# Side-chain requirements of a minibinder against a putative Se/S carrier domain

A helical glutamate, flanked by hydrophobic side chains and hydrogen-bonded to the starting binder's backbone, distinguished this site on the putative Se/S carrier protein-like domain-containing protein from Bacillota. All structures and effects described here came from computational prediction, and binding was never measured.

Target sequence: MERFYVGTFHSVSHALRFEKLLKNHNLDVAMIPVPRVISSSCGIAARFSEQALPSVQALLTEDGDDVESIYLLSYEGKKVHAERLAGPWDNDS

Starting minibinder, 63 residues: PSMSREELEEGIREYPFFARFIMEQLKTGAMTEEELVRRFGEDEEMRVFIRAAVAEARRILNQ

The two are predicted to dock like this:
């Protein structure tokens, strides 16, 4: 079973601003095409590990409206499940 | 308008994950240069960067 987290963004510009935050913190993050099971405003997403999640969330608390949502993706064979996580991105604006 | 080597290297240092994303799409054949520009080139500066990054990725991959 494979699990990882995916952060979506409002635009490519938002994704790039978030990348700048990440590079200064040496986090295990990579950009990927948004997985098909996720609906988002932008076609690029950030994939990161469970170990990186607390650091990513801390960065979003300090500096970030860049992230649209964070999902947990779980792969069991060919089955894929995406669970949207609750977080600061849930605020009404 | 093309991007100088110095400008490209600076852009890659500023956005290493995006540059790697571009290279991986070319390496796997998942997207063409034009698709990358169309989908991710939100303004002219970004389109120029994407094309320059594609050219650099092709040199590294010998394509």
């Amino acid at each position: 079973m494979e699990r990882f987290y995916v952060g979506t963004f409002h635009s490519v510009s938002h994704a790039l601003r978030f990348e700048k935050l990440l590079k200064n913190h040496n986090l295990d993050v990579a950009m990927i095409p948004v997985p098909r099971v996720i609906s988002s405003s932008c076609g690029i997403a950030a994939r990161f590990s469970e170990q990186a999640l607390p650091s990513v969330q801390a960065l979003l608390t300090e500096d970030g409206d860049d992230v649209e949502s964070i999902y947990l993706l779980s792969y069991e064979g060919k089955k894929v499940h995406a669970e949207r996580l609750a977080g600061p991105w849930d605020n009404d604006s | 308008p093309s991007m100088s080597r110095e400008e490209l290297e600076e852009g890659i240092r500023e956005y290493p994950f995006f540059a790697r994303f571009i290279m991986e799409q070319l390496k796997t054949g998942a997207m063409t240069e034009e698709e990358l520009v169309r989908r991710f080139g939100e303004d002219e500066e970004m389109r120029v960067f994407i094309r320059a990054a594609v050219a650099e990725a092709r040199r590294i991959l010998n394509q």

Each variant was made by mutating the running best binder, initially the starting design.

## The aromatic core and flanking loops

Y15F+R39V+E42F altered binder Tyr15, which lay against target Leu16, Glu19 and Lys20; Arg39, which grazed target Gly43; and Glu42, which contacted target Ser11 and hydrogen-bonded to Val12 and Ser13. Predicted affinity fell sharply, and no reliable pose emerged. Phenylalanine cannot reproduce the glutamate's hydrogen bonds, one possible cause.

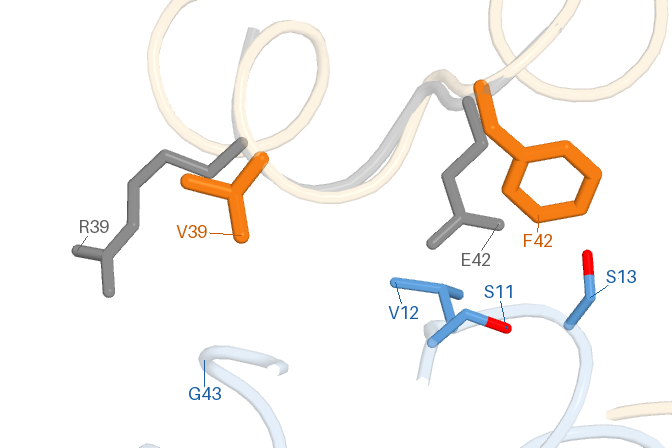
E42F and R39V near target Ser11, Val12, Ser13 and Gly43, overlaid on the earlier pose, with old side chains gray, new ones orange and target residues blue. In every panel, a dashed line is a polar contact in that particular model; only those that persist from model to model count as bonds in the text.

In the binder's second helix, F17G+F21Y+Q25E replaced Phe17, which touched target Glu19 and Met31; Phe21, which covered target Met31, Ile32, Pro33 and Ile44; and Gln25, which skimmed target Pro33. The combination was computed to be unfavorable. Its placement was uncertain, leaving no contacts to explain the result.

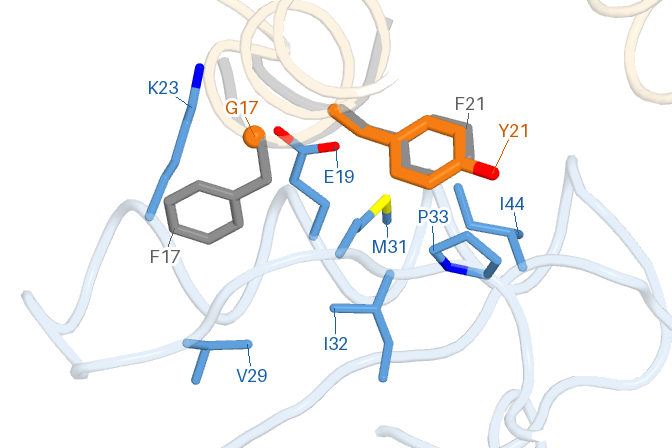
F21Y and F17G overlaid on the earlier pose, near target Glu19, Met31 and Pro33.

R13H+F21Y+E42D changed binder Arg13, whose backbone hydrogen-bonded to target Lys23, along with Phe21 over the target's strands and Glu42 beside target Ser13. The variant was predicted to bind far worse and lacked a dependable pose. Aspartate keeps the charge but may be too short to reach the same partners.

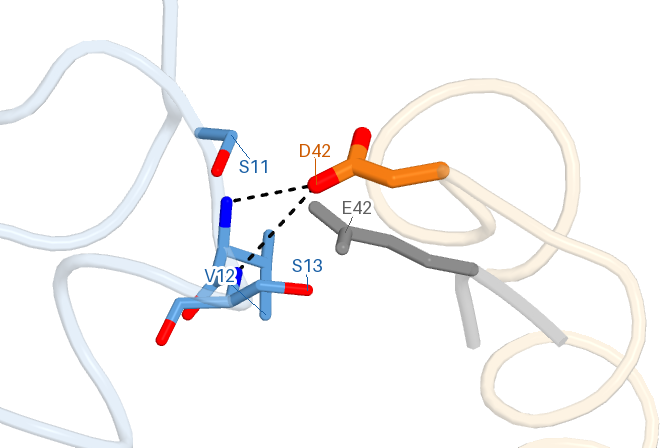
E42D beside target Ser11, Val12 and Ser13.

E42Y alone replaced the binder carboxylate that bonded to the backbone of target Val12 and Ser13 and to the Ser13 side chain. It was predicted to be deleterious, with no clear docking geometry. Exposed backbone amides at the start of a helix suit an acidic partner, a role tyrosine probably could not fill.

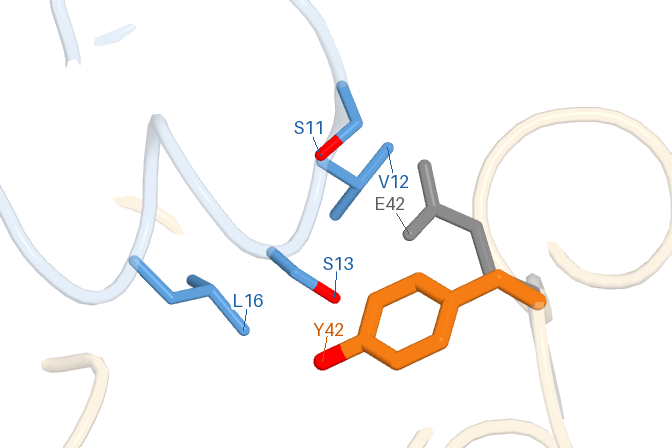
E42Y overlaid on the earlier pose, near target Ser11, Val12, Ser13 and Leu16.

E14L+P16N+F18Y affected binder Glu14, salt-bridged to target Lys20; Pro16, which brushed target Glu19 and Lys23; and Phe18, nestled among target Leu16, Met31 and Ile44. The variant was far inferior by the score and could not be placed reliably. Losing the ion pair or burying a hydroxyl may have contributed.

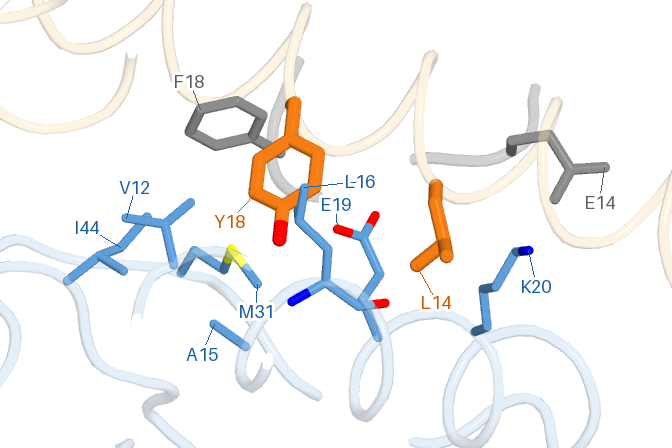
F18Y and E14L overlaid on the earlier pose, near target Leu16, Lys20, Met31 and Ile44.

In the binder's third helix, F40W enlarged a ring that rested on target Val12, Gly43 and Ile44. Predicted affinity fell. The pose was unresolved, but the indole was plausibly too bulky for a position so near the target backbone.

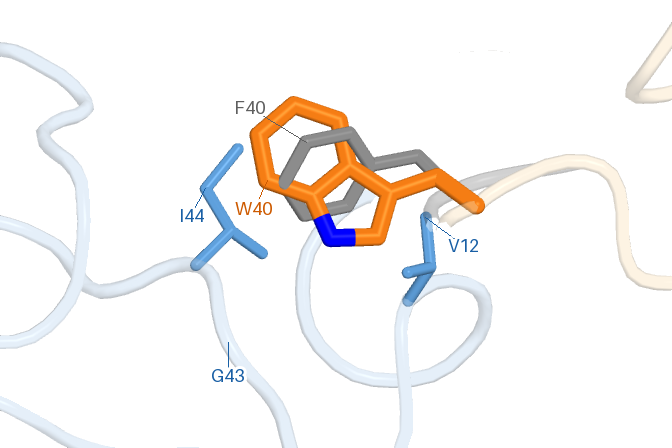
F40W overlaid on the earlier pose, near target Val12, Gly43 and Ile44.

R13M+Y15W+E42H exchanged the binder residues facing target Lys23, Leu16 and Ser13, respectively. The set was computed to be unfavorable and gave no trustworthy complex. Removal of the binder's Glu42 carboxylate was again a candidate cause, although the larger ring at position 15 could also have mattered.

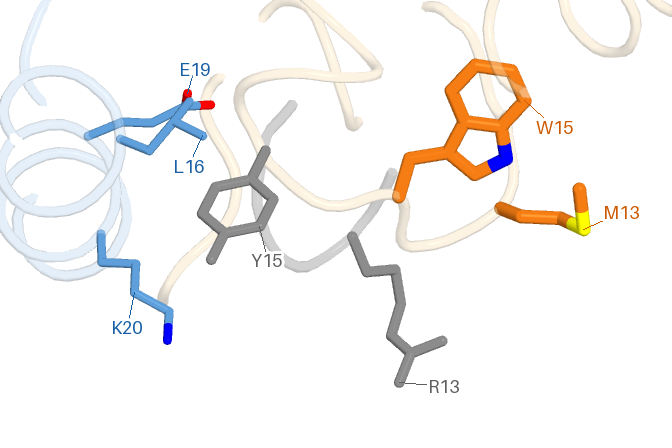
Y15W and R13M overlaid on the earlier pose, near target Leu16, Glu19 and Lys20.

F17Y+Q25M+E42S modified binder Phe17 beside target Glu19 and Met31, Gln25 at the fringe of target Pro33, and Glu42 at target Val12 and Ser13. This variant was predicted to bind worse, in an uncertain orientation. Serine can hydrogen-bond, but probably lacked the reach and charge of glutamate.

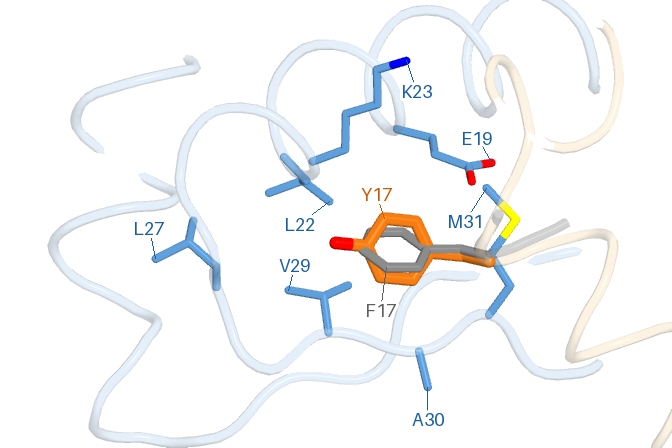
F17Y overlaid on the earlier pose, near target Glu19, Val29 and Met31.

F21L+F40Y+E42A altered two binder rings that shared target Ile44, together with the glutamate bonded to target Ser13. Predicted affinity dropped steeply, and no convincing pose remained. Reduced coverage of the target's strands may have compounded the loss of hydrogen bonds.

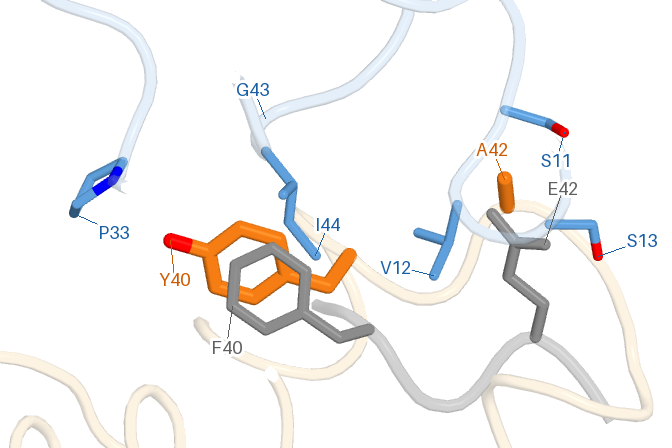
F40Y and E42A near target Val12, Ser13, Gly43 and Ile44.

Y15F+F17Y+F40L changed binder Tyr15 on target Leu16, Glu19 and Lys20; Phe17 on target Glu19 and Met31; and Phe40 on target Val12, Gly43 and Ile44. The combination was predicted to be beneficial and became the running best. Binder Phe15 kept the same partners, Tyr17 traded target Met31 for Val29, and Leu40 gave up target Ile44. Binder Arg13 lost its bond to target Lys23. A smaller residue at position 40 may have eased the fit, but no mutation was tested separately.

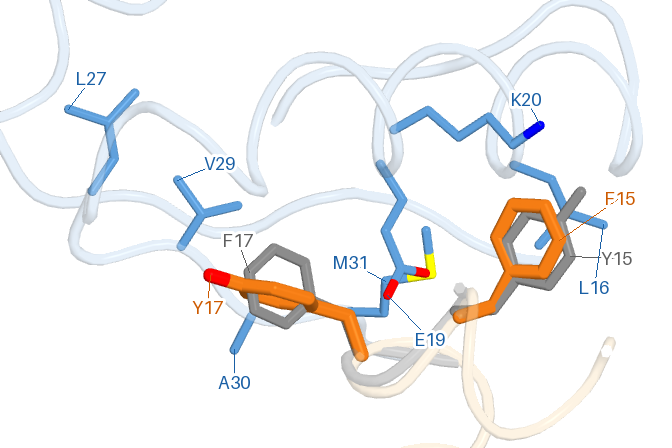
F17Y and Y15F near target Leu16, Glu19, Lys20 and Val29.

## The surroundings of target Glu19

E14D+Y17R+F21H replaced binder Glu14, whose backbone now bonded to target Lys23; Tyr17, against target Glu19 and Val29; and Phe21, on the target's strands. The variant was computed to be strongly unfavorable, and its pose was indeterminate. Histidine may have been too polar for the patch around target Met31 and Ile44.

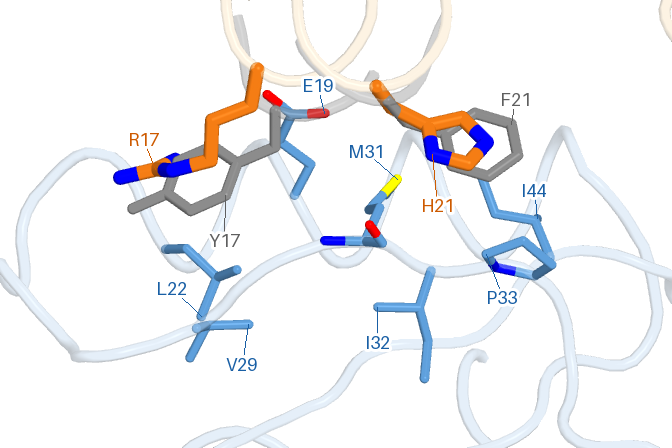
Y17R and F21H overlaid on the earlier pose, near target Glu19, Val29, Met31 and Ile44.

R13E+F18N+E42Q involved binder Arg13, by now only brushing target Lys23; Phe18, against target Leu16, Met31 and Ile44; and Glu42, still bonded to target Val12 and Ser13. It was predicted to bind much worse, with no credible placement. A small polar asparagine would likely leave the hydrophobic center unfilled, though the charge changes could have added to the cost.

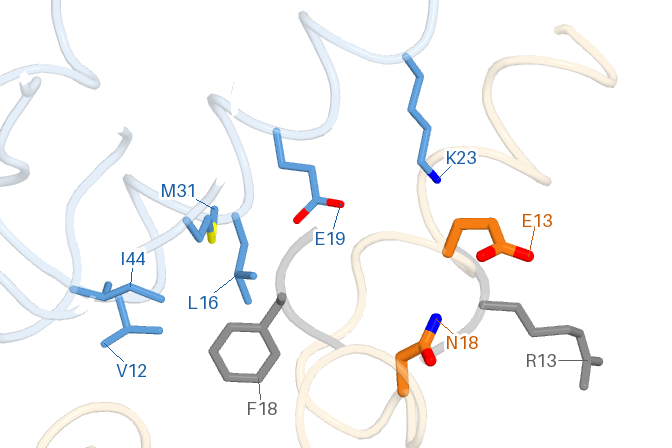
F18N and R13E overlaid on the earlier pose, near target Leu16, Lys23, Met31 and Ile44.

Y17G removed the binder ring lying against target Glu19 and Val29. Predicted affinity rose, and the mutation was carried forward. Binder Gly17 retained only the backbone hydrogen bond to target Glu19, which needs no side chain. The ring may have crowded that carboxylate or shielded it from water. Glycine had appeared here in an unfavorable combination earlier, so its companion mutations or the background presumably mattered.

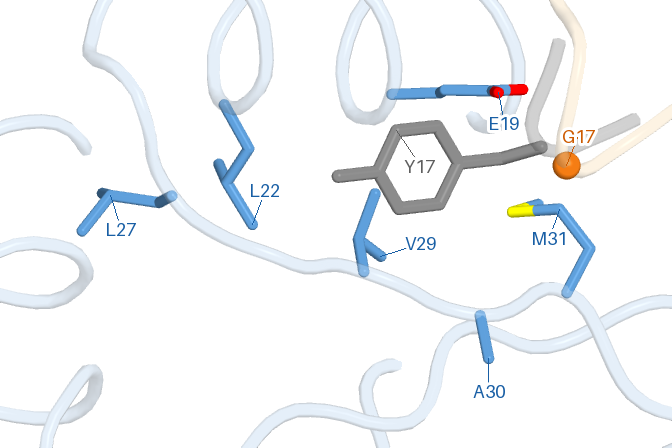
Y17G near target Glu19, Leu22, Val29 and Met31.

## The target's strands and the hydrophobic center

S2P+F21Y+A53L added a hydroxyl to binder Phe21, on target Met31, Ile32, Pro33 and Ile44, and changed two binder residues with no persistent target contact. The variant was superior by the score and became the running best. Binder Tyr21 kept the same partners, while Pro2 and Leu53 stayed outside the interface. Binder Glu14 gained packing against target Lys20, whereas Phe15 lost contact with target Glu19, and Leu40 with target Gly43. These shifts did not clearly explain the gain, and effects on the binder's own fold remained possible.

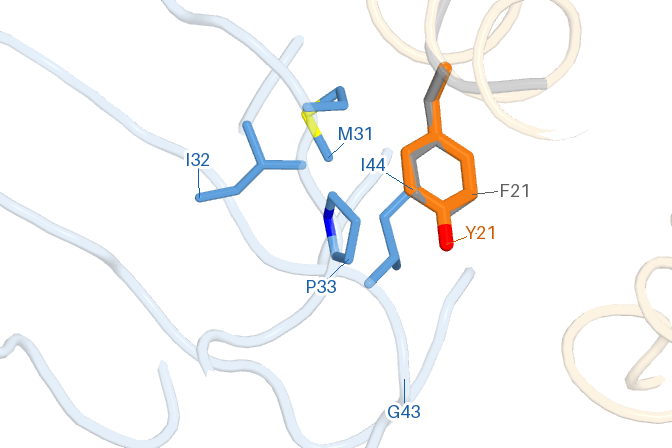
F21Y against target Met31, Ile32, Pro33 and Ile44.

Y21I put a branched aliphatic side chain in place of the binder ring spanning those target strands. It was predicted to be strongly deleterious. Binder Ile21 touched the same residues, and Leu40 reached target Ile44, but binder Glu14 and Pro16 lost their packing on target Lys20 and Lys23, respectively. A broad, flat ring probably seated the helix in a way that isoleucine could not.

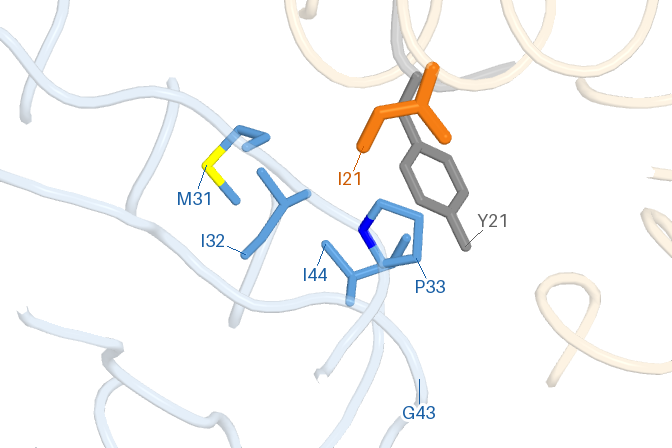
Y21I against target Met31, Ile32, Pro33 and Ile44.

F15Y+F18Y+Y21F redistributed hydroxyls among binder Phe15, on target Leu16; Phe18, now on target Val12, Leu16 and Ile44; and Tyr21, on the target's strands. Predicted affinity fell substantially, although each position kept its partners. Two mutations merely restored starting residues, which suggested, without isolating it, that a hydroxyl in the nonpolar surroundings of position 18 was costly.

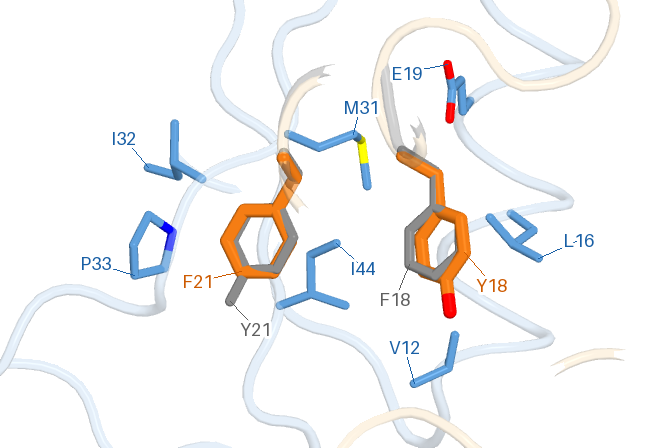
F18Y and Y21F near target Val12, Leu16, Met31 and Ile44.

F18I+Q25W+L40A changed binder Phe18 in that same hydrophobic cluster, Gln25 at the edge of target Pro33, and Leu40 on target Val12. The variant was computed to be highly unfavorable and had no well-defined pose. Shrinking two neighbors of target Val12 may have left a gap, and the added tryptophan might also have interfered.

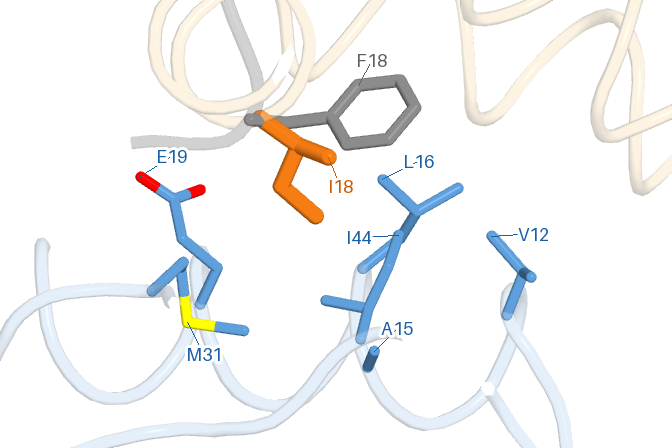
F18I near target Val12, Leu16, Met31 and Ile44.

## The interface as a whole

The best design overall carried S2P+Y15F+F17G+F21Y+F40L+A53L. It was predicted to bind far better than the starting design, with a confidently modelled interface.

Final sequence: PPMSREELEEGIREFPGFARYIMEQLKTGAMTEEELVRRLGEDEEMRVFIRALVAEARRILNQ

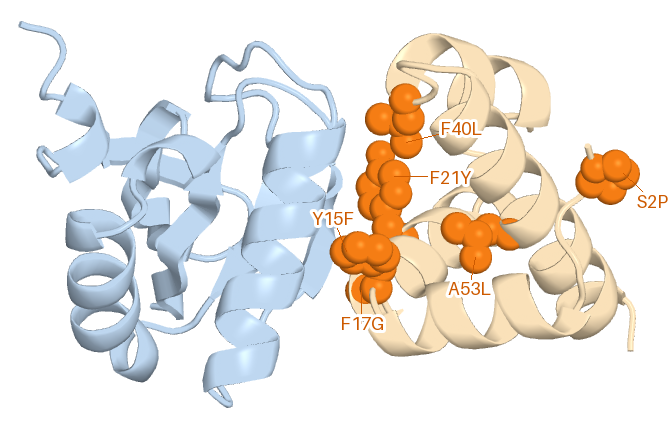
The final complex, with the target pale blue, the binder pale orange and side chains that differ from the start as orange spheres.

The predictions favored a binder with phenylalanine at position 18, against target Val12, Leu16 and Ile44, and an aromatic ring at 21, tyrosine in the best design, across target Met31, Ile32, Pro33 and Ile44. Binder Phe15, Leu40 and the unvaried Met46 completed the nonpolar cover of target Val12 and Leu16. Around this core, the binder backbone at 17 and 18 bonded to target Glu19, with glycine sufficient at 17. Binder Glu42 capped the target helix at Val12 and Ser13, and binder Glu14 paired with target Lys20.

Single mutations argued against isoleucine at binder position 21, tryptophan at 40 and tyrosine at 42. The predictions also disfavored every variant that replaced binder Glu14, Phe18 or Glu42, even conservatively, although nearly all of that evidence came from combined mutations.